Researcher: The target is a MEDS domain-containing protein from Bacillus thermotolerans: MLYCFDHTEQYLDNAISYILSGIEQGEHVIFIESERNILLLSKRLECLLTPDQLGRIHYHNNFEFYWSTGDSHTASIVSYFKDILEPFLSENVPVRTWAHVEWGQETNIEEKIIGFEQVADENVRAMNMLSVCAYHSARLTDSLKESLLLYHSHLITDGHIEALSQQQSPAE

The starting design is a 68-residue minibinder: SILDEIEAILSEILKQLNDGVKIYDKMISTTEAIMAEVDKYPLSDPQANYLMSMAVYLRKVAKEKKAQ

Backbone model:
Amino acid sequence: MLYCFDHTEQYLDNAISYILSGIEQGEHVIFIESERNILLLSKRLECLLTPDQLGRIHYHNNFEFYWSTGDSHTASIVSYFKDILEPFLSENVPVRTWAHVEWGQETNIEEKIIGFEQVADENVRAMNMLSVCAYHSARLTDSLKESLLLYHSHLITDGHIEALSQQQSPAE
Amino acid sequence: SILDEIEAILSEILKQLNDGVKIYDKMISTTEAIMAEVDKYPLSDPQANYLMSMAVYLRKVAKEKKAQ
């Protein structure tokens, strides 16, 4: 699912709801997020969940996940994603993911984002796994948003979920 | 811009860590100063999120390498 958000408070509420729903369904949650938002979310979740339930939430720094090699090579991101998922998949532990994509000032950023989003979609589909990719709407050009819509089954906005009936062009 | 200046400082620390430069106390103090000041700069929420995530990660790596 693609989540395009405008309002930080509604974003945090939706992230909380996603986590709580996953735990209620017996899932673990892989949460790739900014350090500022991890702090805010963890404080709220500590008031809502038991220590055992909190242990089902797996936080990952989104800069480390996307950019820690000094580049954004899709192969490095895919390898890191597989390493995070392997303990859950090998034990048949049900899991859902949430990833907040952020980036700095650089050239070719849209090409790099599209590259890893395409491979992430292929892996999510193959695993039949619930997954959210979140973007702040102010960081999205129309071109980038159109490209991202090709790799997701649903669009989430603040307070709304829309099914995407056509995800990609017919066969290559 | 202030975003470009801070990102350049943090990118240099990343490069130094990758190159094996062993000035870890300076790297730690620099990243900690940025973490304490990020909300005081004229930055959008996305810009502040990105810089904080980068600074926290780099501080972590510098501390780990110092402890080796």
């Amino acid at each position: 699912m693609l989540y395009c958000f405008d309002h930080t408070e509604q974003y945090l509420d939706n992230a909380i709801s996603y986590i709580l729903s996953g735990i209620e369904q017996g899932e673990h949650v892989i949460f790739i997020e900014s350090e500022r938002n991890i702090l805010l979310l963890s404080k709220r979740l500590e008031c809502l969940l038991t220590p055992d339930q909190l242990g089902r939430i797996h936080y990952h720094n989104n800069f480390e996940f996307y950019w820690s090699t000094g580049d954004s090579h899709t192969a490095s991101i895919v390898s890191y994603f597989k390493d995070i998922l392997e303990p859950f998949l090998s034990e048949n532990v049900p899991v859902r993911t949430w990833a907040h994509v952020e980036w700095g000032q650089e050239t070719n950023i849209e090409e790099k984002i599209i590259g890893f989003e395409q491979v992430a979609d292929e892996n999510v589909r193959a695993m039949n796994m619930l997954s959210v990719c979140a973007y702040h709407s102010a960081r999205l050009t129309d071109s980038l948003k159109e490209s991202l819509l090709l790799y997701h089954s649903h669009l989430i906005t603040d307070g709304h979920i829309e099914a995407l009936s056509q995800q990609q062009s017919p066969a290559e | 811009s202030i975003l470009d200046e801070i990102e350049a400082i943090l990118s240099e620390i990343l490069k130094q860590l990758n190159d094996g430069v062993k000035i870890y106390d300076k790297m730690i103090s620099t990243t900690e100063a940025i973490m304490a000041e990020v909300d005081k700069y004229p930055l959008s929420d996305p810009q502040a999120n990105y810089l904080m995530s980068m600074a926290v990660y780099l501080r972590k790596v510098a501390k780990e390498k110092k402890a080796q």

How does it sit?

Modeller: All structures and binding outcomes here are predicted, not measured. The binder mainly uses helix 3. Its Pro46 rests against target His136 and Arg139, while Tyr50, Met54 and Ty57 gather around target Phe63. Its Ser53 hydrogen-bonds with target Glu35, Asn61 and Asn62, and Lys60 forms a salt bridge with target Glu64. Binder Asp39, Asp45, Ala48, Asn49 and Met52 engage target Arg36. From helix 1, Leu3 and Glu7 reach target Gln105.

Researcher: Which way do the binder edits p.Leu3Asn and p.Ser53Thr shift affinity?

Modeller: Sharply downward, in the prediction. Leu3's packing and Ser53's hydrogen bonds give way to a complex that cannot be modelled reliably. Threonine's extra methyl may crowd a snug polar site, but either edit could be responsible.

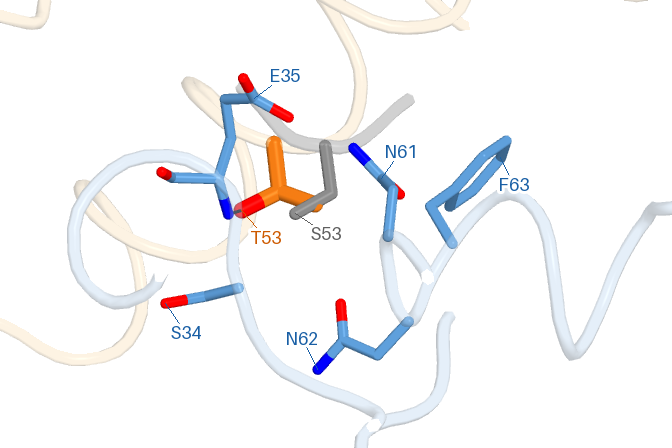
Binder edit p.Ser53Thr, old side chain gray and new orange, with target Glu35, Asn61 and Asn62 in blue. Dashes in these pictures mark polar contacts in a single prediction; the discussion ignores those that don't recur across predictions.

Researcher: Would p.Asp45Phe be expected to raise or lower binding?

Modeller: Lower it greatly, most likely. The backbone of this loop aspartate bonds to target Arg36, and the mutant has no dependable placement. Aspartate may stabilize the start of helix 3 in a way phenylalanine cannot.

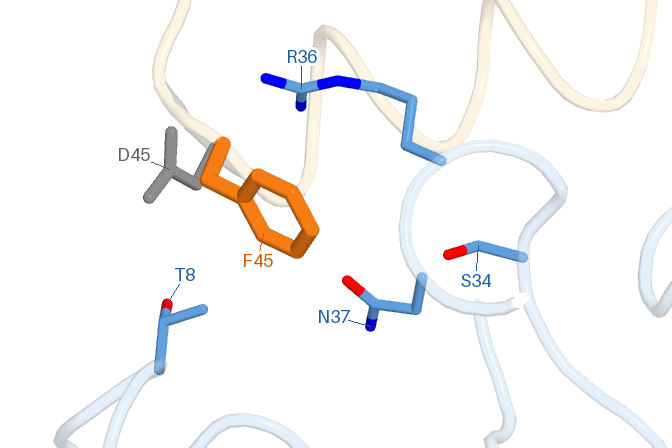
Edit p.Asp45Phe, overlaid on the earlier pose, with target Ser34, Arg36 and Asn37.

Researcher: With p.Pro46Glu and p.Lys60Arg, does the binder hold on as well?

Modeller: No, its predicted hold is far weaker. The edits alter the ring against target His136 and Arg139 and the partner of target Glu64, leaving the docking uncertain. Arginine keeps the charge, so I suspect the proline's loss, without proof.

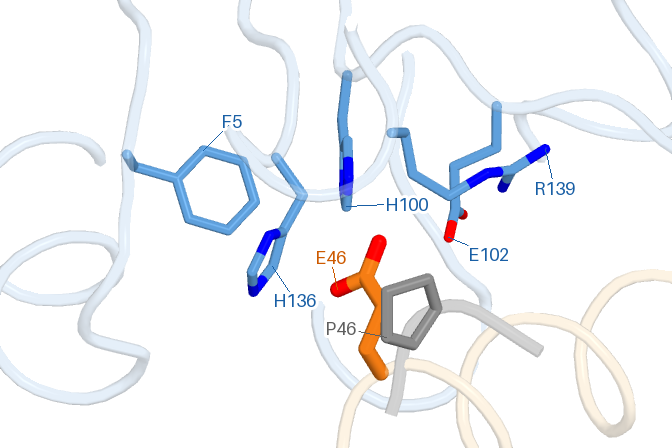
Edit p.Pro46Glu with target His136 and Arg139.

Researcher: If the running best acquires p.Leu3Asn and p.Tyr50Arg, where does binding move?

Modeller: Far downward, most likely. Leu3 meets target Gln105, and Tyr50 lies against target Phe63, Trp103 and Gly104; the new contacts are unresolved. A charge may suit that aromatic patch poorly, though the edits are not separated.

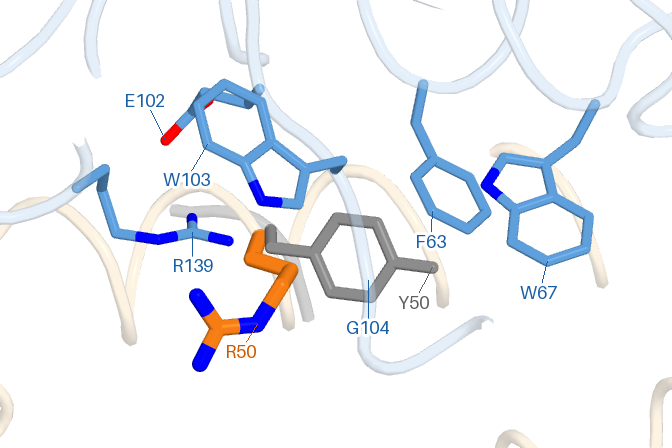
Edit p.Tyr50Arg with target Phe63, Trp103 and Gly104.

Researcher: True or false: a mutant with p.Asp4His and p.Met52Gln binds about as well as the running best?

Modeller: False; it is predicted to bind better and becomes the running best. His4 packs against target Gln105, which Asp4 only grazes, and Gln52 keeps methionine's contact with target Arg36. Binder Tyr41 and Leu43 now engage that arginine as Asp45 and Ala48 let go, and Leu43 also reaches target Thr8. Neither edit can be credited alone.

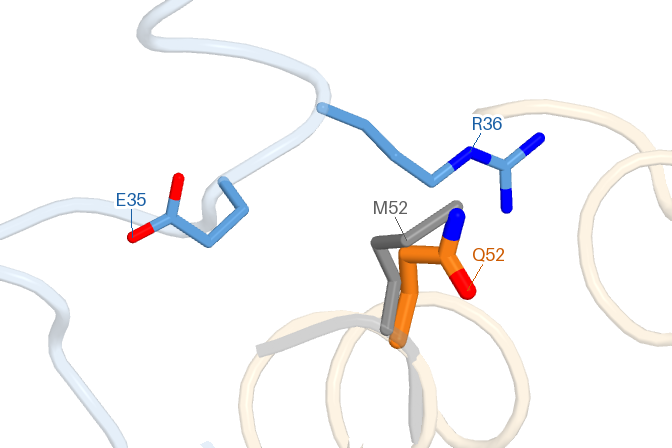
Edit p.Met52Gln with target Glu35 and Arg36.

Researcher: Predict how p.His4Asp with p.Gln52Phe shifts affinity.

Modeller: It likely drops steeply. The old residues touch target Gln105 and Arg36, but no trustworthy arrangement emerges for the new ones. The starting design docks with Asp4, which suggests that the bulky ring is the problem.

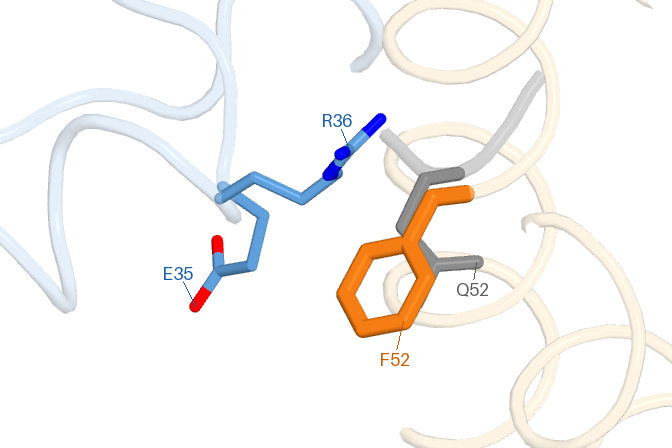
Edit p.Gln52Phe with target Glu35 and Arg36.

Researcher: Should p.Glu7Arg raise or lower binding?

Modeller: Lower it substantially, by prediction. Glu7 hydrogen-bonds to the backbone of target Gln105, whereas arginine finds no lasting partner, and binder Leu43 leaves target Thr8. The site probably needs a hydrogen-bond acceptor, and arginine's side chain is a donor.

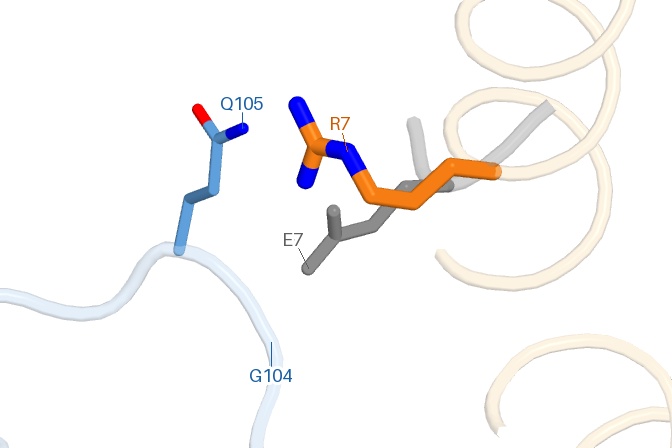
Edit p.Glu7Arg with target Gly104 and Gln105.

Researcher: Does a mutant with p.His4Asp and p.Leu14Phe hold on as well as before?

Modeller: Yes, and even better in the model, so both edits carry forward. Asp4 now hydrogen-bonds to target Gln105. On helix 1, Phe14 settles against target Phe63 and Ser68, which leucine only brushes. Binder Val38 and Tyr50 gain hydrogen bonds to target Arg36 and Gly104, respectively. The larger ring plausibly fills a gap, though its contribution is not isolated.

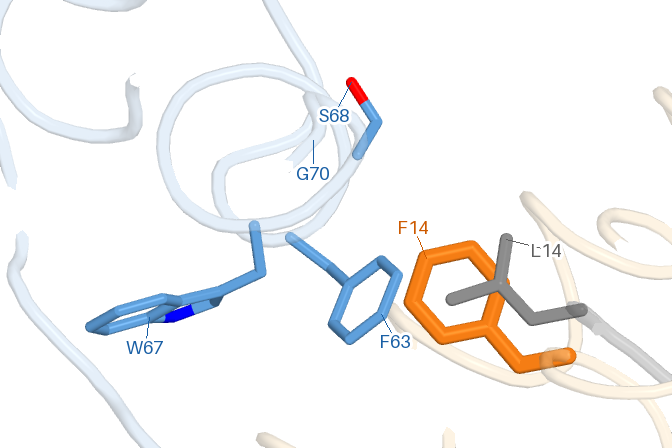
Edit p.Leu14Phe with target Phe63, Trp67 and Ser68.

Researcher: Suppose the running best acquires p.Asp4Ser and p.Phe14Ala. Where does binding go?

Modeller: Far downward, most likely. Ser4 has no stable hold on target Gln105, and Ala14 touches target Trp67 instead of Phe63 and Ser68. Both smaller side chains may fall short of the former partners.

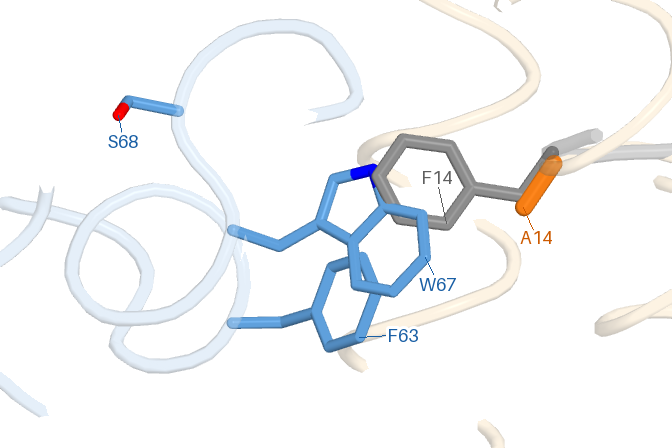
Edit p.Phe14Ala with target Phe63, Trp67 and Ser68.

Researcher: Claim: p.Pro46Asn with p.Tyr50Met leaves binding about equal. True or false?

Modeller: False; predicted binding is much worse. The rings facing target His136 and Trp103 are both removed, and the mutant cannot be placed with confidence. Flexible replacements may fit those surfaces less well.

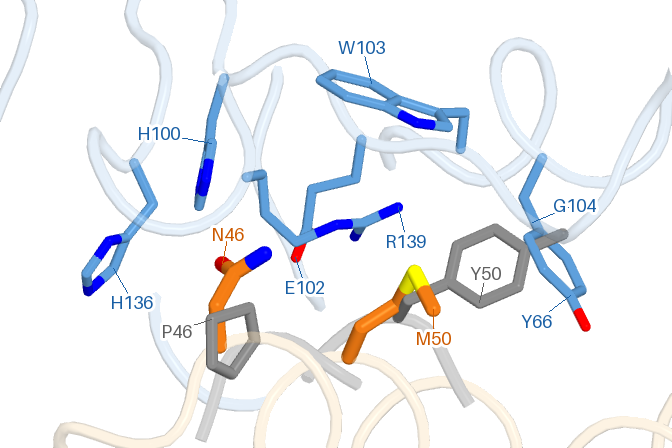
Edits p.Tyr50Met and p.Pro46Asn with target Trp103, His136 and Arg139.

Researcher: In which direction do p.Tyr50Leu and p.Ser53Asn move affinity?

Modeller: Likely a long way down. Tyr50's packing around target Trp103 and Ser53's bonds around target Asn62 have no reliable counterpart in the model. Leucine may be too short, asparagine too large, or both.

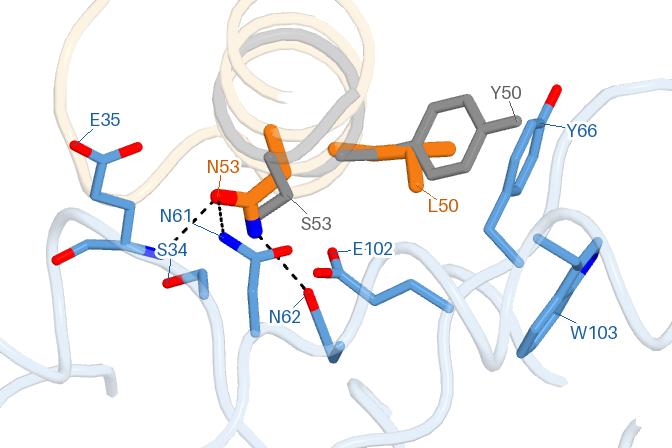
Edits p.Tyr50Leu and p.Ser53Asn with target Glu35, Asn62 and Trp103.

Researcher: Relative to the running best, would p.Ala48Lys raise or lower binding?

Modeller: A large fall is expected. Ala48, on helix 3, only skims target Arg36, and the mutant's position is uncertain. A long, positive side chain might crowd or repel that arginine.

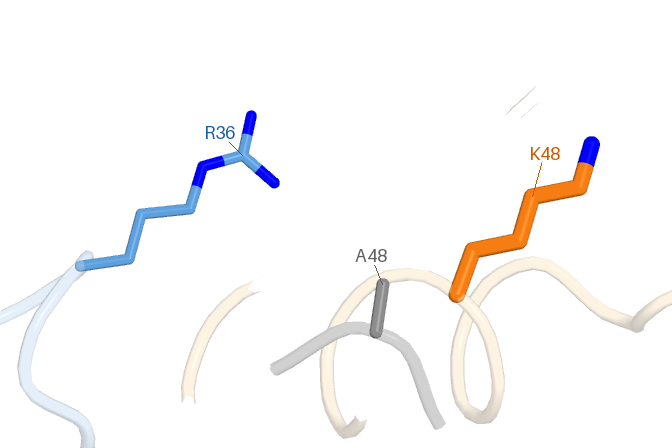
Edit p.Ala48Lys with target Arg36.

Researcher: Does the binder keep its grip with p.Glu7Lys and p.Pro46Arg?

Modeller: No, the computed grip is much weaker. The acceptor for target Gln105 and the ring against target His136 and Arg139 are replaced, and no convincing complex appears. Repulsion from target Arg139 could contribute, as could the lost acceptor.

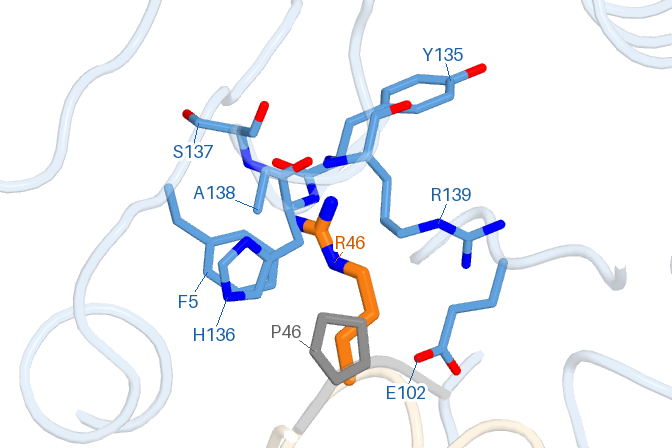
Edit p.Pro46Arg, overlaid on the earlier pose, with target His136 and Arg139.

Researcher: If the running best takes on p.Pro42Val, which way does binding move?

Modeller: Downward, most likely. In the loop, Pro42's backbone hydrogen-bonds to target Arg36, whereas valine just leans on it. Binder Val38, Tyr41 and Asn49 also lose their bonds to that arginine, although Asn49 gains others to target Ser34 and Glu102. Proline's rigidity may help shape the loop.

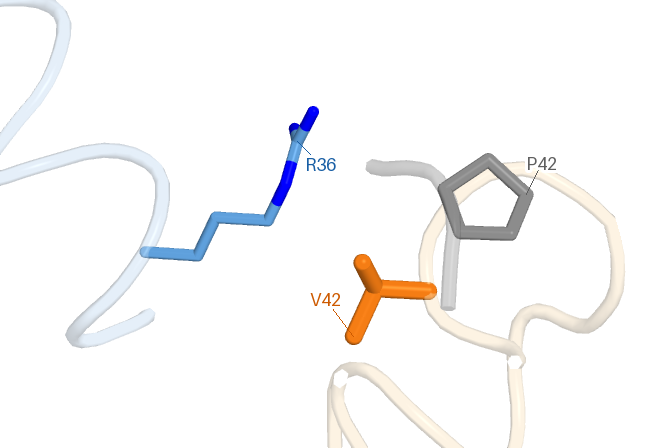
Edit p.Pro42Val with target Arg36.

Researcher: True or false: the p.Asp45Gln mutant and the running best bind about equally?

Modeller: False; it is predicted to bind far worse. Asp45 now hardly meets target Arg36, yet glutamine leaves the docking unresolved, so direct contacts do not explain this. As with phenylalanine, the loss of a helix cap or a negative charge may matter.

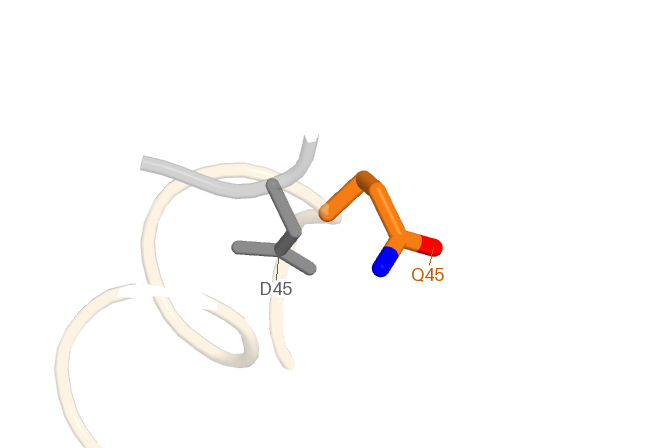
Edit p.Asp45Gln, with no target residue near enough to draw.

Researcher: Predict the shift in affinity from p.Tyr50Ile.

Modeller: Likely steeply downward. Isoleucine still touches target Phe63, Glu102 and Trp103, but loses tyrosine's packing against target Gly104 and the hydrogen bond to its backbone. This lone edit suggests that hydrophobicity cannot replace tyrosine's ring and hydroxyl.

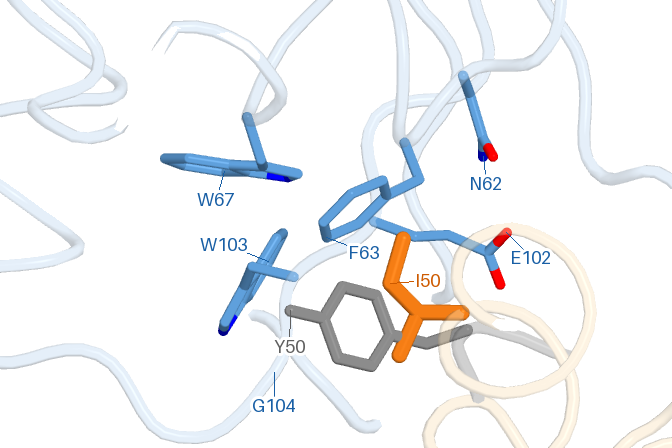
Edit p.Tyr50Ile with target Phe63, Trp103 and Gly104.

Researcher: Would you expect p.Met54Lys to raise or lower binding?

Modeller: Raise it, most likely, making this the running best. Both side chains lie against target Phe63 from helix 3, so the contacts leave the gain unexplained. Lysine's carbon chain may preserve the packing while its charged tip favors water.

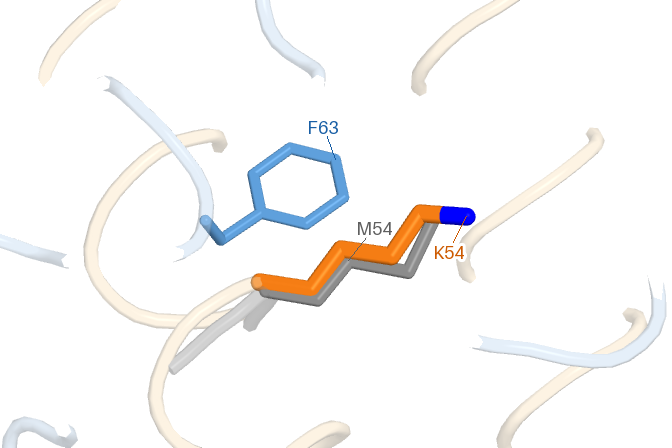
Edit p.Met54Lys with target Phe63.

Researcher: Does the p.Pro42Gln mutant hold on as well as before?

Modeller: No, it is predicted to hold less well. Glutamine retains the backbone bond to target Arg36, so that contact is not the explanation. With valine also worse, proline's constraint on the loop remains plausible.

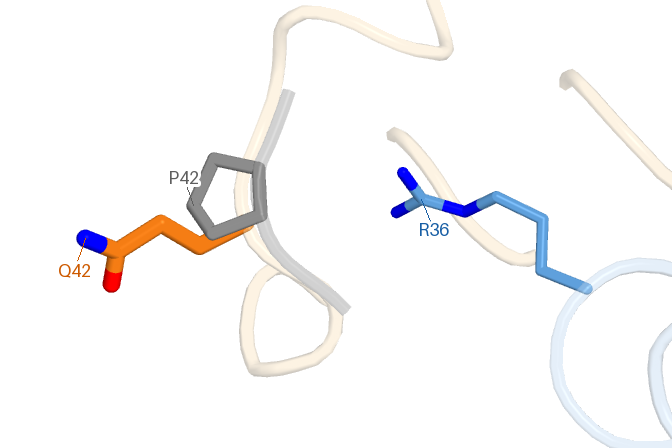
Edit p.Pro42Gln with target Arg36.

Researcher: Which design is best overall?

Modeller: The one carrying p.Leu14Phe, p.Met52Gln and p.Met54Lys: SILDEIEAILSEIFKQLNDGVKIYDKMISTTEAIMAEVDKYPLSDPQANYLQSKAVYLRKVAKEKKAQ

Binder position 4 is back to aspartate. The interface is confidently modelled, and predicted binding is far better than at the start.

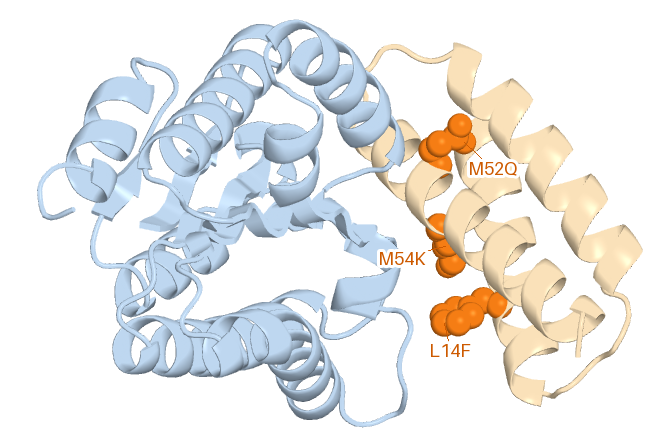
The final complex, target pale blue and binder pale orange, with side chains that differ from the start as orange spheres.

Researcher: What does this target want from a binder?

Modeller: The predictions favor covering target Phe63 with the aromatic rings of binder Phe14, Tyr50 and Tyr57, alongside Lys54, with Tyr50 also reaching target Gly104. Target Arg36 suits backbone hydrogen bonds from binder Val38, Tyr41 and Pro42, with polar Asn49 and Gln52 nearby. Target Gln105 suits the binder's acidic Asp4 and Glu7. Helix 3 also keeps rigid Pro46, small polar Ser53 and positive Lys60, though the evidence for each comes from paired edits.

The predictions disfavor positive side chains at binder positions 7 and 48, a non-aromatic residue at 50, and replacing loop residues Pro42 or Asp45, even where the side chain makes little direct contact.